The target is large ribosomal subunit protein uL23 from Picrophilus torridus: MDYIISPIVTEKTTLMMEKENKITFLVNRKATKEAIKNEVEARFNVKVAKVNMMIAKNGKKAIVTLAKDFSAEEVGGRMGIF

The starting binder is a 119-residue nanobody (VHH): QVQLVESGGGLVQAGGSLRLSCGASGTGFSPIAMGWYRQASGKQRELVASITFFGDTEYADSVKGRFTISRDNAKNTVYLQMNSLKPEDTAVYYCKAEVFLDDEPYDYWGQGTQVTVSS

The predicted pose of the binder on its target:
């Protein structure tokens, strides 16, 4: 049901929101690209263009690129990370 | 480094209320979840309440209906409103933050604040 655990907020990921329209999430290790896309679209009422997954030693990360008509920076503001 | 700053503890009569605050400060971290634990003298530290980044809460059964946890993500601050306090709520209350720092998860703990409920 809920695969997204939290946003990952660092200087690098903040620049990616501003410059590349991308949001980075810590996600459940069982999450798939399609599951993350669906959850992001449902939670934030946006369209997702691409999801890149990275498996790390201590978890799984998803870098989500929003479709051009939607702003990662605006979504970040709604999450309260600015 | 992440620093936790707690406030709001003290002495209160049974039936009274207290509000605890805990702010997390530092750079380059992402707070996954925050919460409160307590430890009464001679007992193990126990969860009181926790809240995730997206607002999902968990409460110990002994405090349900009396305590309310909330958070302000922009300030990385968590609050615990404690109502209808009982002598058995007397304990040191510790703030905990689960954070993502430099792509690694870490747990941070505050120094603790004493809450004493007199009958």
């Amino acid at each position: 049901m809920d695969y997204i655990i939290s946003p990952i907020v660092t200087e690098k990921t903040t620049l990616m929101m501003e410059k590349e329209n991308k949001i980075t999430f810590l996600v459940n290790r069982k999450a798939t690209k399609e599951a993350i896309k669906n959850e992001v679209e449902a939670r934030f009422n946006v369209k997702v263009a691409k999801v890149n997954m990275m498996i790390a030693k201590n978890g799984k990360k998803a870098i989500v690129t929003l479709a051009k008509d939607f702003s990662a920076e605006e979504v970040g503001g709604r999450m309260g990370i600015f | 480094q992440v620093q936790l700053v707690e406030s709001g503890g003290g002495l209160v009569q049974a039936g009274g209320s207290l509000r605890l605050s805990c702010g997390a400060s530092g750079t380059g971290f992402s707070p996954i979840a925050m919460g409160w634990y307590r430890q009464a003298s001679g007992k193990q530290r126990e969860l009181v309440a926790s809240i995730t980044f997206f607002g999902d809460t968990e409460y110990a059964d002994s405090v349900k209906g009396r305590f309310t946890i909330s958070r302000d993500n922009a300030k990385n601050t968590v609050y615990l409103q404690m109502n209808s306090l009982k002598p058995e709520d007397t304990a040191v209350y510790y703030c905990k933050a689960e954070v993502f720092l430099d792509d690694e998860p870490y747990d941070y703990w505050g120094q603790g604040t004493q809450v004493t409920v007199s009958s």

Numbering runs sequentially along each chain, not by an antibody scheme. The site is largely hydrophobic. Binder Phe53 and Phe54 in CDR2 meet a patch formed by target Ile4 to Pro7, Arg43, Met79 and Ile81. CDR1 touches target Pro7, Val9 and Leu26, while CDR3 reaches target Leu26, Asn58 and Lys61. In the binder's framework, Ala74 forms a backbone-to-backbone hydrogen bond with target Gly80.

All structures and outcomes here are computed, and none has been checked by experiment. Each candidate is compared with the parent sequence, meaning the best design up to that point.

## Candidate 1: F53L

Taken alone, the F53L variant is predicted to bind less tightly than the parent sequence. Phe53 in CDR2 lies against target Ser6, Pro7, Met79 and Ile81, whereas the leucine variant cannot be placed reliably. Leucine is still hydrophobic, so what it lacks is probably the broad, flat ring, which suits proline and methionine neighbours. Phe53 stays.

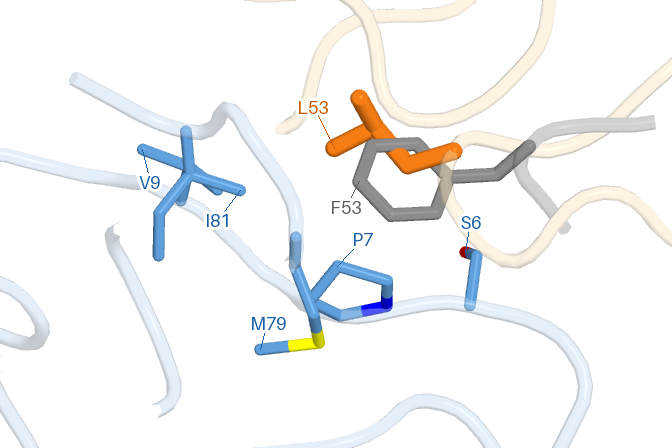
F53L is shown with the old side chain in gray, the new one in orange, and target Ser6, Pro7, Val9, Met79 and Ile81 in blue. Dashes in these pictures mark polar contacts in a single prediction; the text counts only contacts that most of the models share.

## Candidate 2: S30F

Following S30F, the modelled complex is about equally stable. Ser30 in CDR1 hydrogen-bonds to the backbone of target Pro7 and touches target Val9. Phenylalanine has no hydroxyl to make that bond, and the variant's binding geometry is uncertain, so the contacts don't explain the tie. The edit is not kept.

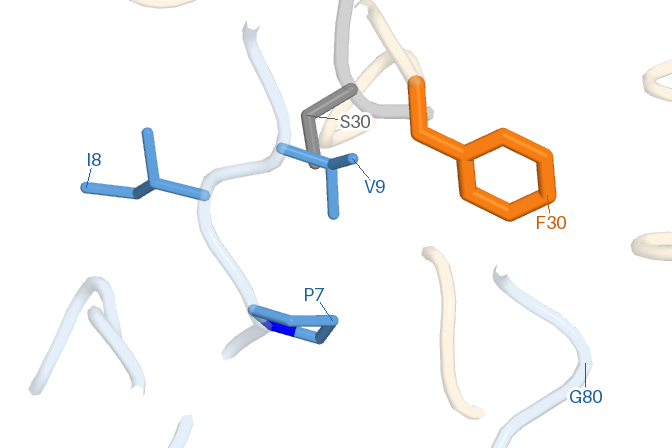
S30F is shown beside target Pro7, Ile8, Val9 and Gly80.

## Candidate 3: F54R

In silico, F54R should lower affinity. Phe54 in CDR2 nestles among target Ile4, Ile5, Pro7, Arg43 and Met79, and with arginine there, no dependable arrangement emerges. The likely problem is a positive charge entering a mostly nonpolar patch, close to the target's own Arg43. The parent sequence is unchanged.

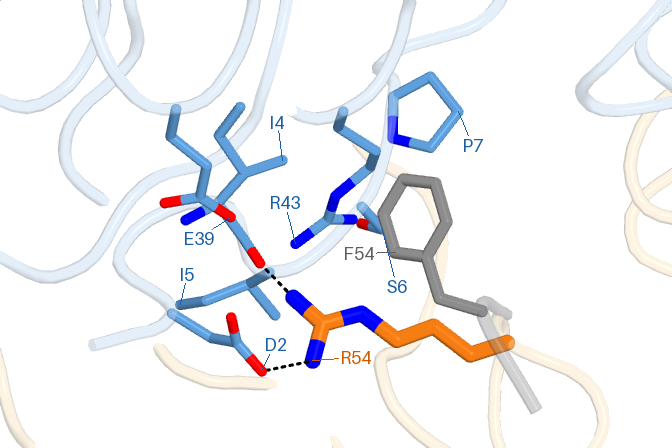
F54R is shown with nearby target residues, including Ile4, Pro7, Glu39 and Arg43.

## Candidate 4: F54I

The predicted effect of F54I is reduced engagement of the target. It is unclear how this variant sits, so I can't say which of the ring's contacts survive. Isoleucine is nonpolar but smaller and branched near the backbone, and it may be unable to span the patch from target Ile4 to Met79. Hydrophobicity alone seems insufficient, and Phe54 is retained.

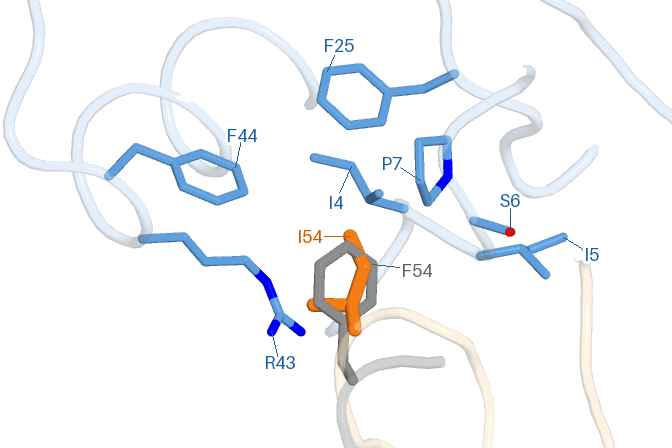
F54I is shown among target Ile4 to Pro7, Phe25, Arg43 and Phe44.

## Candidate 5: F54Y

The computed comparison places F54Y below the parent sequence. Tyrosine preserves the ring that lies against target Ile4, Pro7 and Met79, yet the variant yields no trustworthy bound structure. The added hydroxyl may be crowded, or buried without a hydrogen-bond partner. Together with arginine and isoleucine, this suggests a preference for a plain aromatic ring, and the edit is dropped.

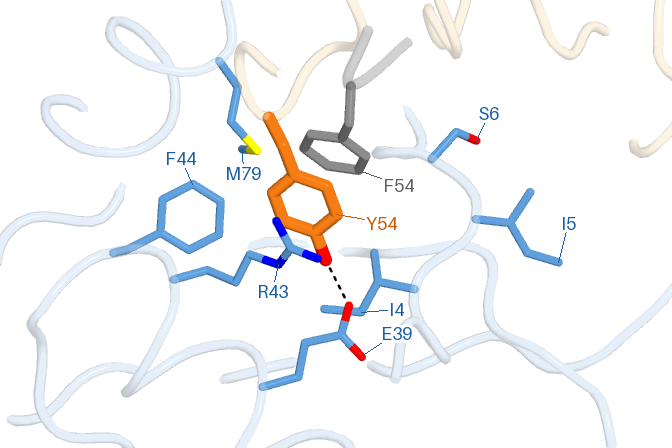
F54Y is shown with target residues including Ile4, Glu39, Arg43, Phe44 and Met79.

## Candidate 6: I32F

For I32F, predicted binding holds about steady. Ile32 in CDR1 rests on target Leu26, while phenylalanine only grazes target Ser6, and binder Phe54 also loses its contact with target Arg43. Those losses carry no clear cost, which suggests that this position tolerates another hydrophobic side chain even without the Leu26 contact. With no gain, Ile32 stays.

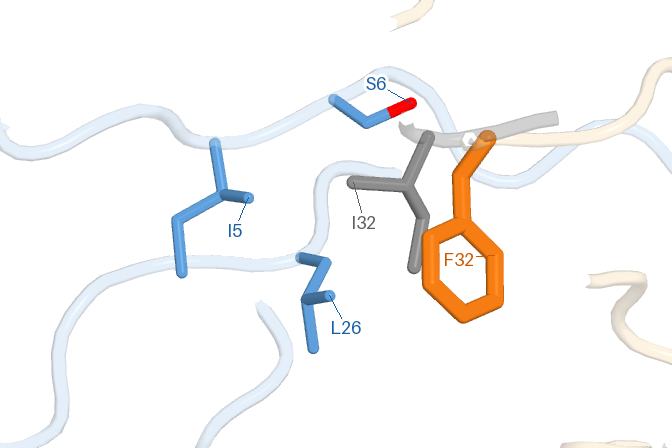
I32F is shown near target Ile5, Ser6 and Leu26.

## Candidate 7: F100W

On its own, F100W is expected to make the nanobody bind more tightly. Phe100 in CDR3 contacts only target Leu26. Tryptophan keeps that contact and extends to target Ile8, Asn58 and Gly59. Its larger ring system plausibly covers surface that phenylalanine leaves open, bridging the hydrophobic side chains and the adjacent target loop. F100W joins the parent sequence.

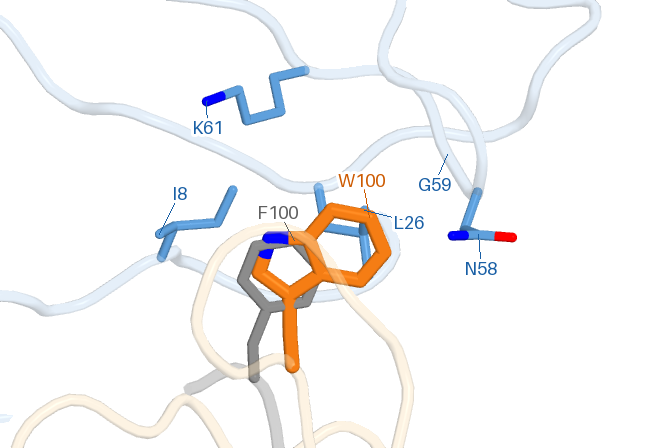
F100W is shown against target Ile8, Leu26, Asn58, Gly59 and Lys61.

## Candidate 8: F53P

After F53P, the modelled complex is far less stable. The edit removes the aromatic ring that meets target Ser6, Pro7, Met79 and Ile81, and the variant finds no convincing fit. Proline offers much less reach, and its restricted backbone may also distort CDR2 right beside binder Phe54. As with leucine, a nonpolar substitute appears not to replace the ring, so Phe53 remains.

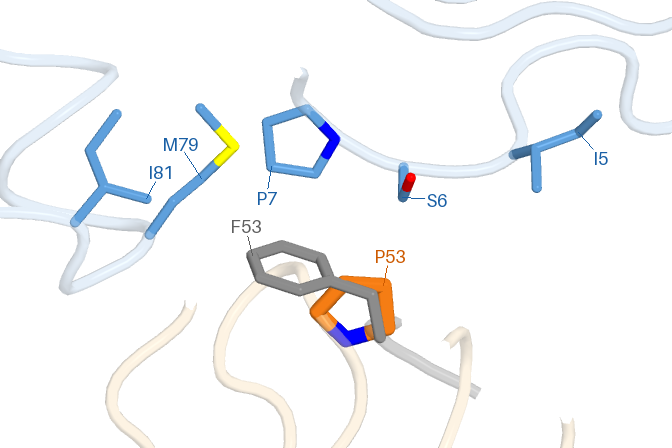
F53P is shown with target Ile5, Ser6, Pro7, Met79 and Ile81.

## Candidate 9: P31I

By computation, P31I should raise affinity. Both proline and isoleucine at this CDR1 position merely brush target Ser6, so direct contacts don't account for the gain. One possibility is that removing proline's backbone constraint lets the loop settle more comfortably. P31I is carried forward alongside F100W.

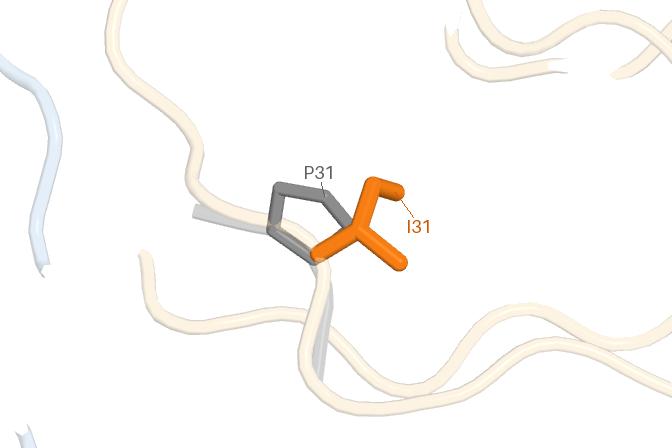
P31I is shown with no target residue close enough to draw.

## Candidate 10: Y106V

With Y106V, predicted target engagement is comparable to that of the parent sequence. Neither tyrosine nor valine at this CDR3 position makes a lasting contact with the target. That probably explains why a substantial change in size and shape matters so little. The edit is not adopted.

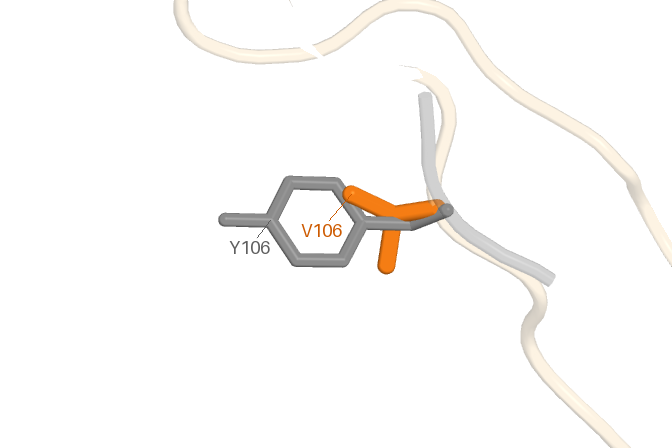
Y106V is shown without target residues, as none lies close enough.

## Candidate 11: W100L

The prediction puts W100L far below the parent sequence. Binder Trp100 covers target Ile8, Leu26, Asn58 and Gly59, while the leucine variant has no well-defined placement. Leucine is presumably too small to span this surface. Taken with the phenylalanine comparison, the result points to a need for a large aromatic face, and Trp100 is kept.

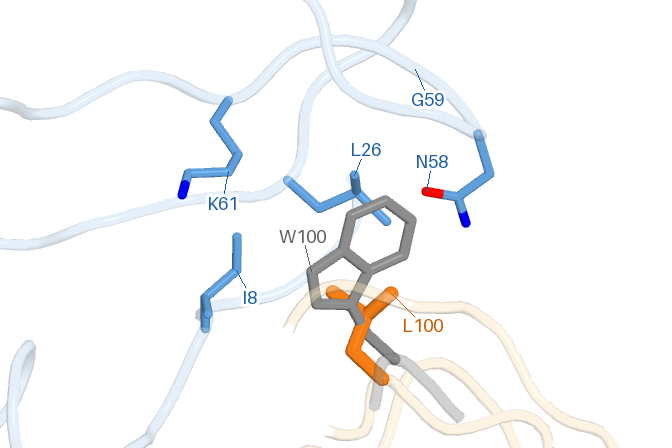
W100L is shown beside target Ile8, Leu26, Asn58, Gly59 and Lys61.

## Candidate 12: I32T

For I32T, computed binding is lower. Threonine gives up isoleucine's contact with target Leu26 and leans on target Ile5 and Ser6. Elsewhere, binder Glu104 gains a hydrogen bond to target Asn58, and binder Asp56 no longer sits near target Asp2.

Those changes sound helpful, but they don't add up to a gain. Since phenylalanine also leaves Leu26 and is tolerated in an earlier parent sequence, threonine's smaller size or polarity is the likelier cause. Ile32 is retained.

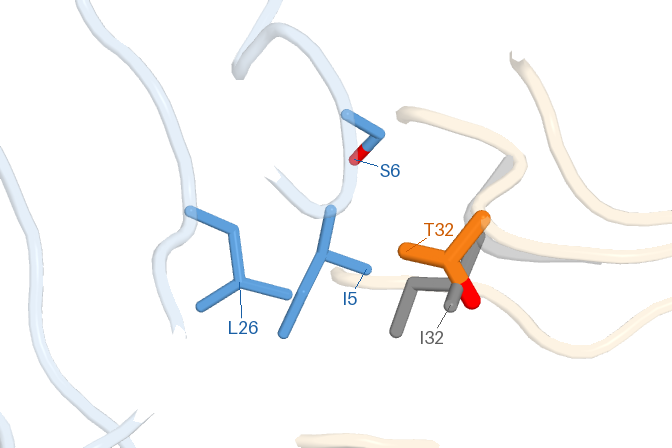
I32T is shown with target Ile5, Ser6 and Leu26.

## Candidate 13: T52K

As a single edit, T52K is predicted to tighten binding. Neither threonine nor lysine at this CDR2 position touches the target consistently, so the contacts offer no explanation. Lysine might influence how the loop presents binder Phe53 and Phe54, or offset nearby negative charge, but both ideas are conjecture. The parent sequence now carries P31I+T52K+F100W.

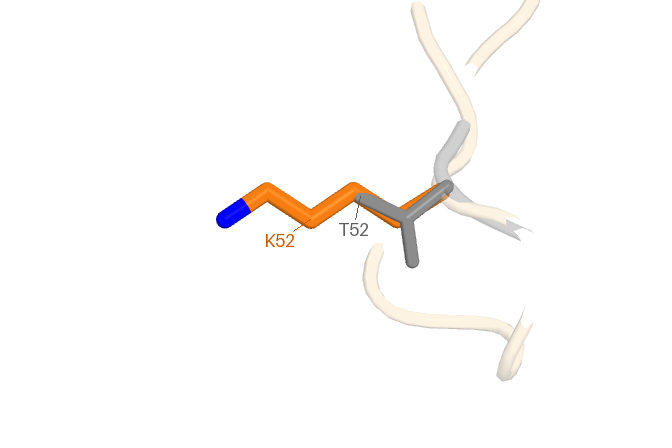
T52K is shown with no target residue within drawing range.

## Candidate 14: E98D

Following E98D, the complex is predicted to be about as stable as before. The edit shortens a CDR3 side chain while preserving its negative charge, and neither version has a persistent target contact. A conservative change outside the contact surface would be expected to do little. Glu98 stays.

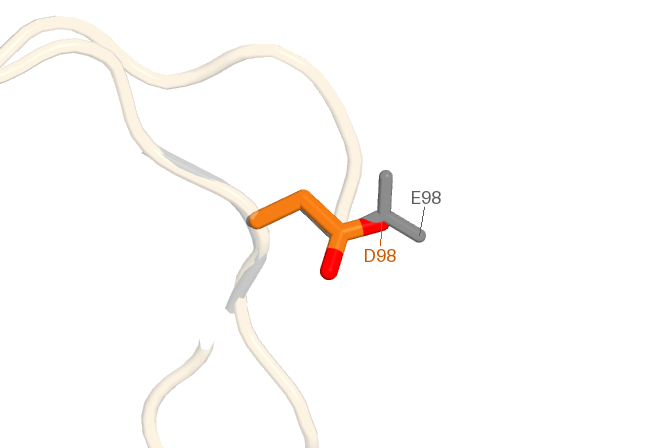
E98D is shown with no target residue near enough to include.

## Candidate 15: D56E

In silico, D56E should leave affinity essentially unaltered. Asp56 in CDR2 sits near target Asp2, a pairing of like charges. Glutamate makes no regular target contact, but binder Asn73 also stops resting against target Gly80. Reduced repulsion and lost packing may cancel, or both may be minor. The edit is not carried forward.

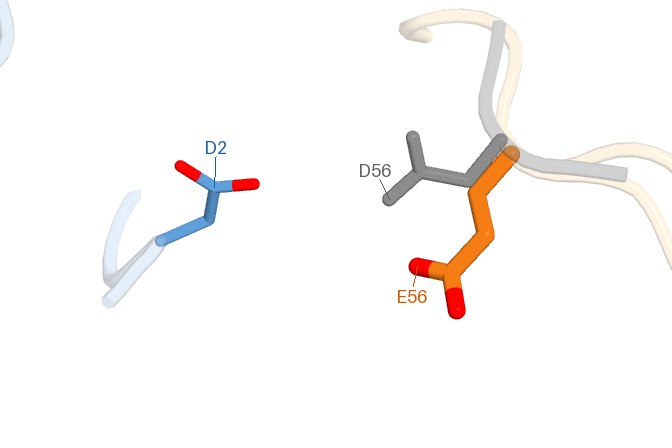
D56E is shown next to target Asp2.

## Candidate 16: F54E

The modelled effect of F54E is sharply reduced target engagement. In this parent sequence, binder Phe54 contacts target Ile4, Ile5, Ser6, Pro7, Arg43, Phe44 and Met79. The glutamate variant cannot be positioned with confidence. Although target Arg43 could in principle pair with it, losing the ring and burying a carboxylate probably cost much more. Phe54 is kept.

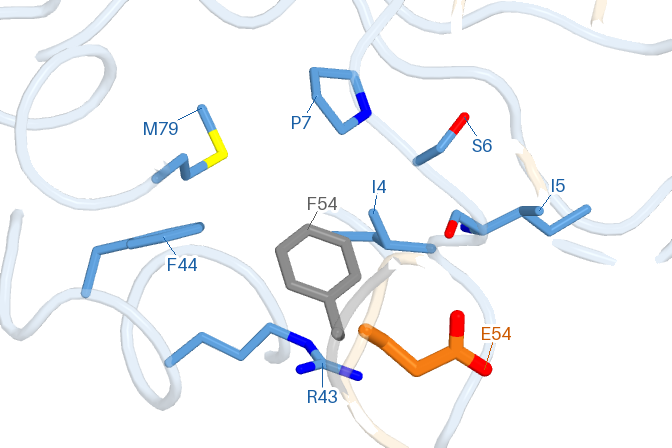
F54E is laid onto the earlier design's pose, with target Ile4 to Pro7, Arg43, Phe44 and Met79 drawn.

## Candidate 17: D103Q

Computation ranks D103Q below the parent sequence. Asp103 in CDR3 forms a salt bridge with target Lys61, and glutamine replaces it with a hydrogen bond to the same residue. Because the partner is retained while the charge is lost, electrostatic attraction seems to be what matters here. Asp103 remains.

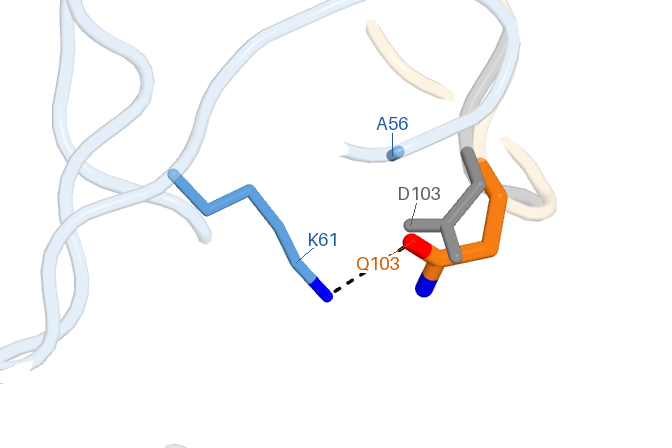
D103Q is shown near target Ala56 and Lys61.

## Candidate 18: S30F

For S30F on the current parent sequence, predicted binding is far lower. Binder Ser30 now hydrogen-bonds to the backbone of target Val9 rather than Pro7, and the phenylalanine variant again lacks a reliable binding geometry.

The same edit is roughly neutral in the starting design, so its cost depends on the rest of the binder. The edited interface may rely more on serine's hydrogen bond, or leave less room for a ring. Ser30 stays.

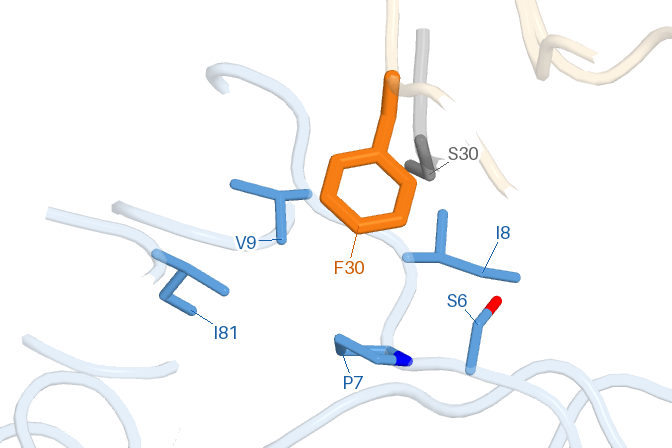
S30F is shown among target Ser6, Pro7, Ile8, Val9 and Ile81.

## The resulting design and what the target wants

The best design overall is P31I+T52K+F100W: QVQLVESGGGLVQAGGSLRLSCGASGTGFSIIAMGWYRQASGKQRELVASIKFFGDTEYADSVKGRFTISRDNAKNTVYLQMNSLKPEDTAVYYCKAEVWLDDEPYDYWGQGTQVTVSS

It is predicted to bind far better than the starting nanobody, although confidence in its modelled interface is only moderate.

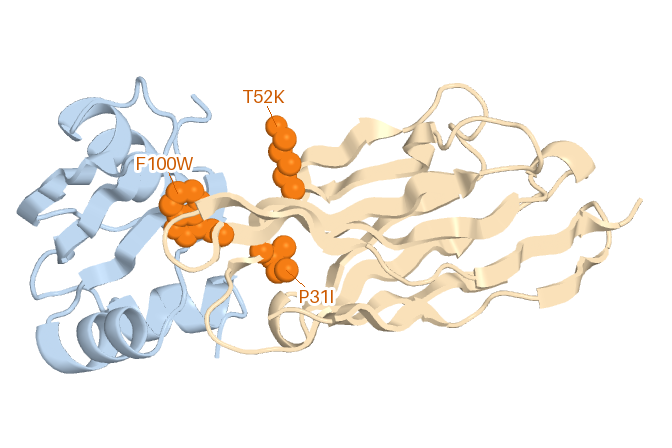
The whole final complex is shown with the target in pale blue, the binder in pale orange, and the side chains changed by P31I+T52K+F100W as orange spheres.

The predictions favor an interface built on aromatic side chains. Binder Phe53 and Phe54 cover the patch around target Pro7 and Met79, and phenylalanine beats every alternative tried at either position. At binder position 100, tryptophan is preferred, probably because it reaches beyond target Leu26 to Ile8, Asn58 and Gly59.

Around that core, they favor a small hydrogen-bonding serine at binder position 30, a hydrophobic residue at 32, and a negative charge at 103 facing target Lys61. Binder Ile31 and Lys52 each help, for reasons the contacts don't reveal. Binder Asn73 and Ala74 hydrogen-bond to the target backbone at Met79 and Gly80, and binder Pro105 rests on target Asn58, but no edit tests their importance. The substitutions tried at binder positions 56, 98 and 106 make little difference.

On the binder, the predictions argue most strongly against proline at 53, glutamate at 54, leucine at 100 and, in the improved design, phenylalanine at 30. They also disfavor leucine at 53, arginine, isoleucine or even tyrosine at 54, threonine at 32, and neutral glutamine at 103.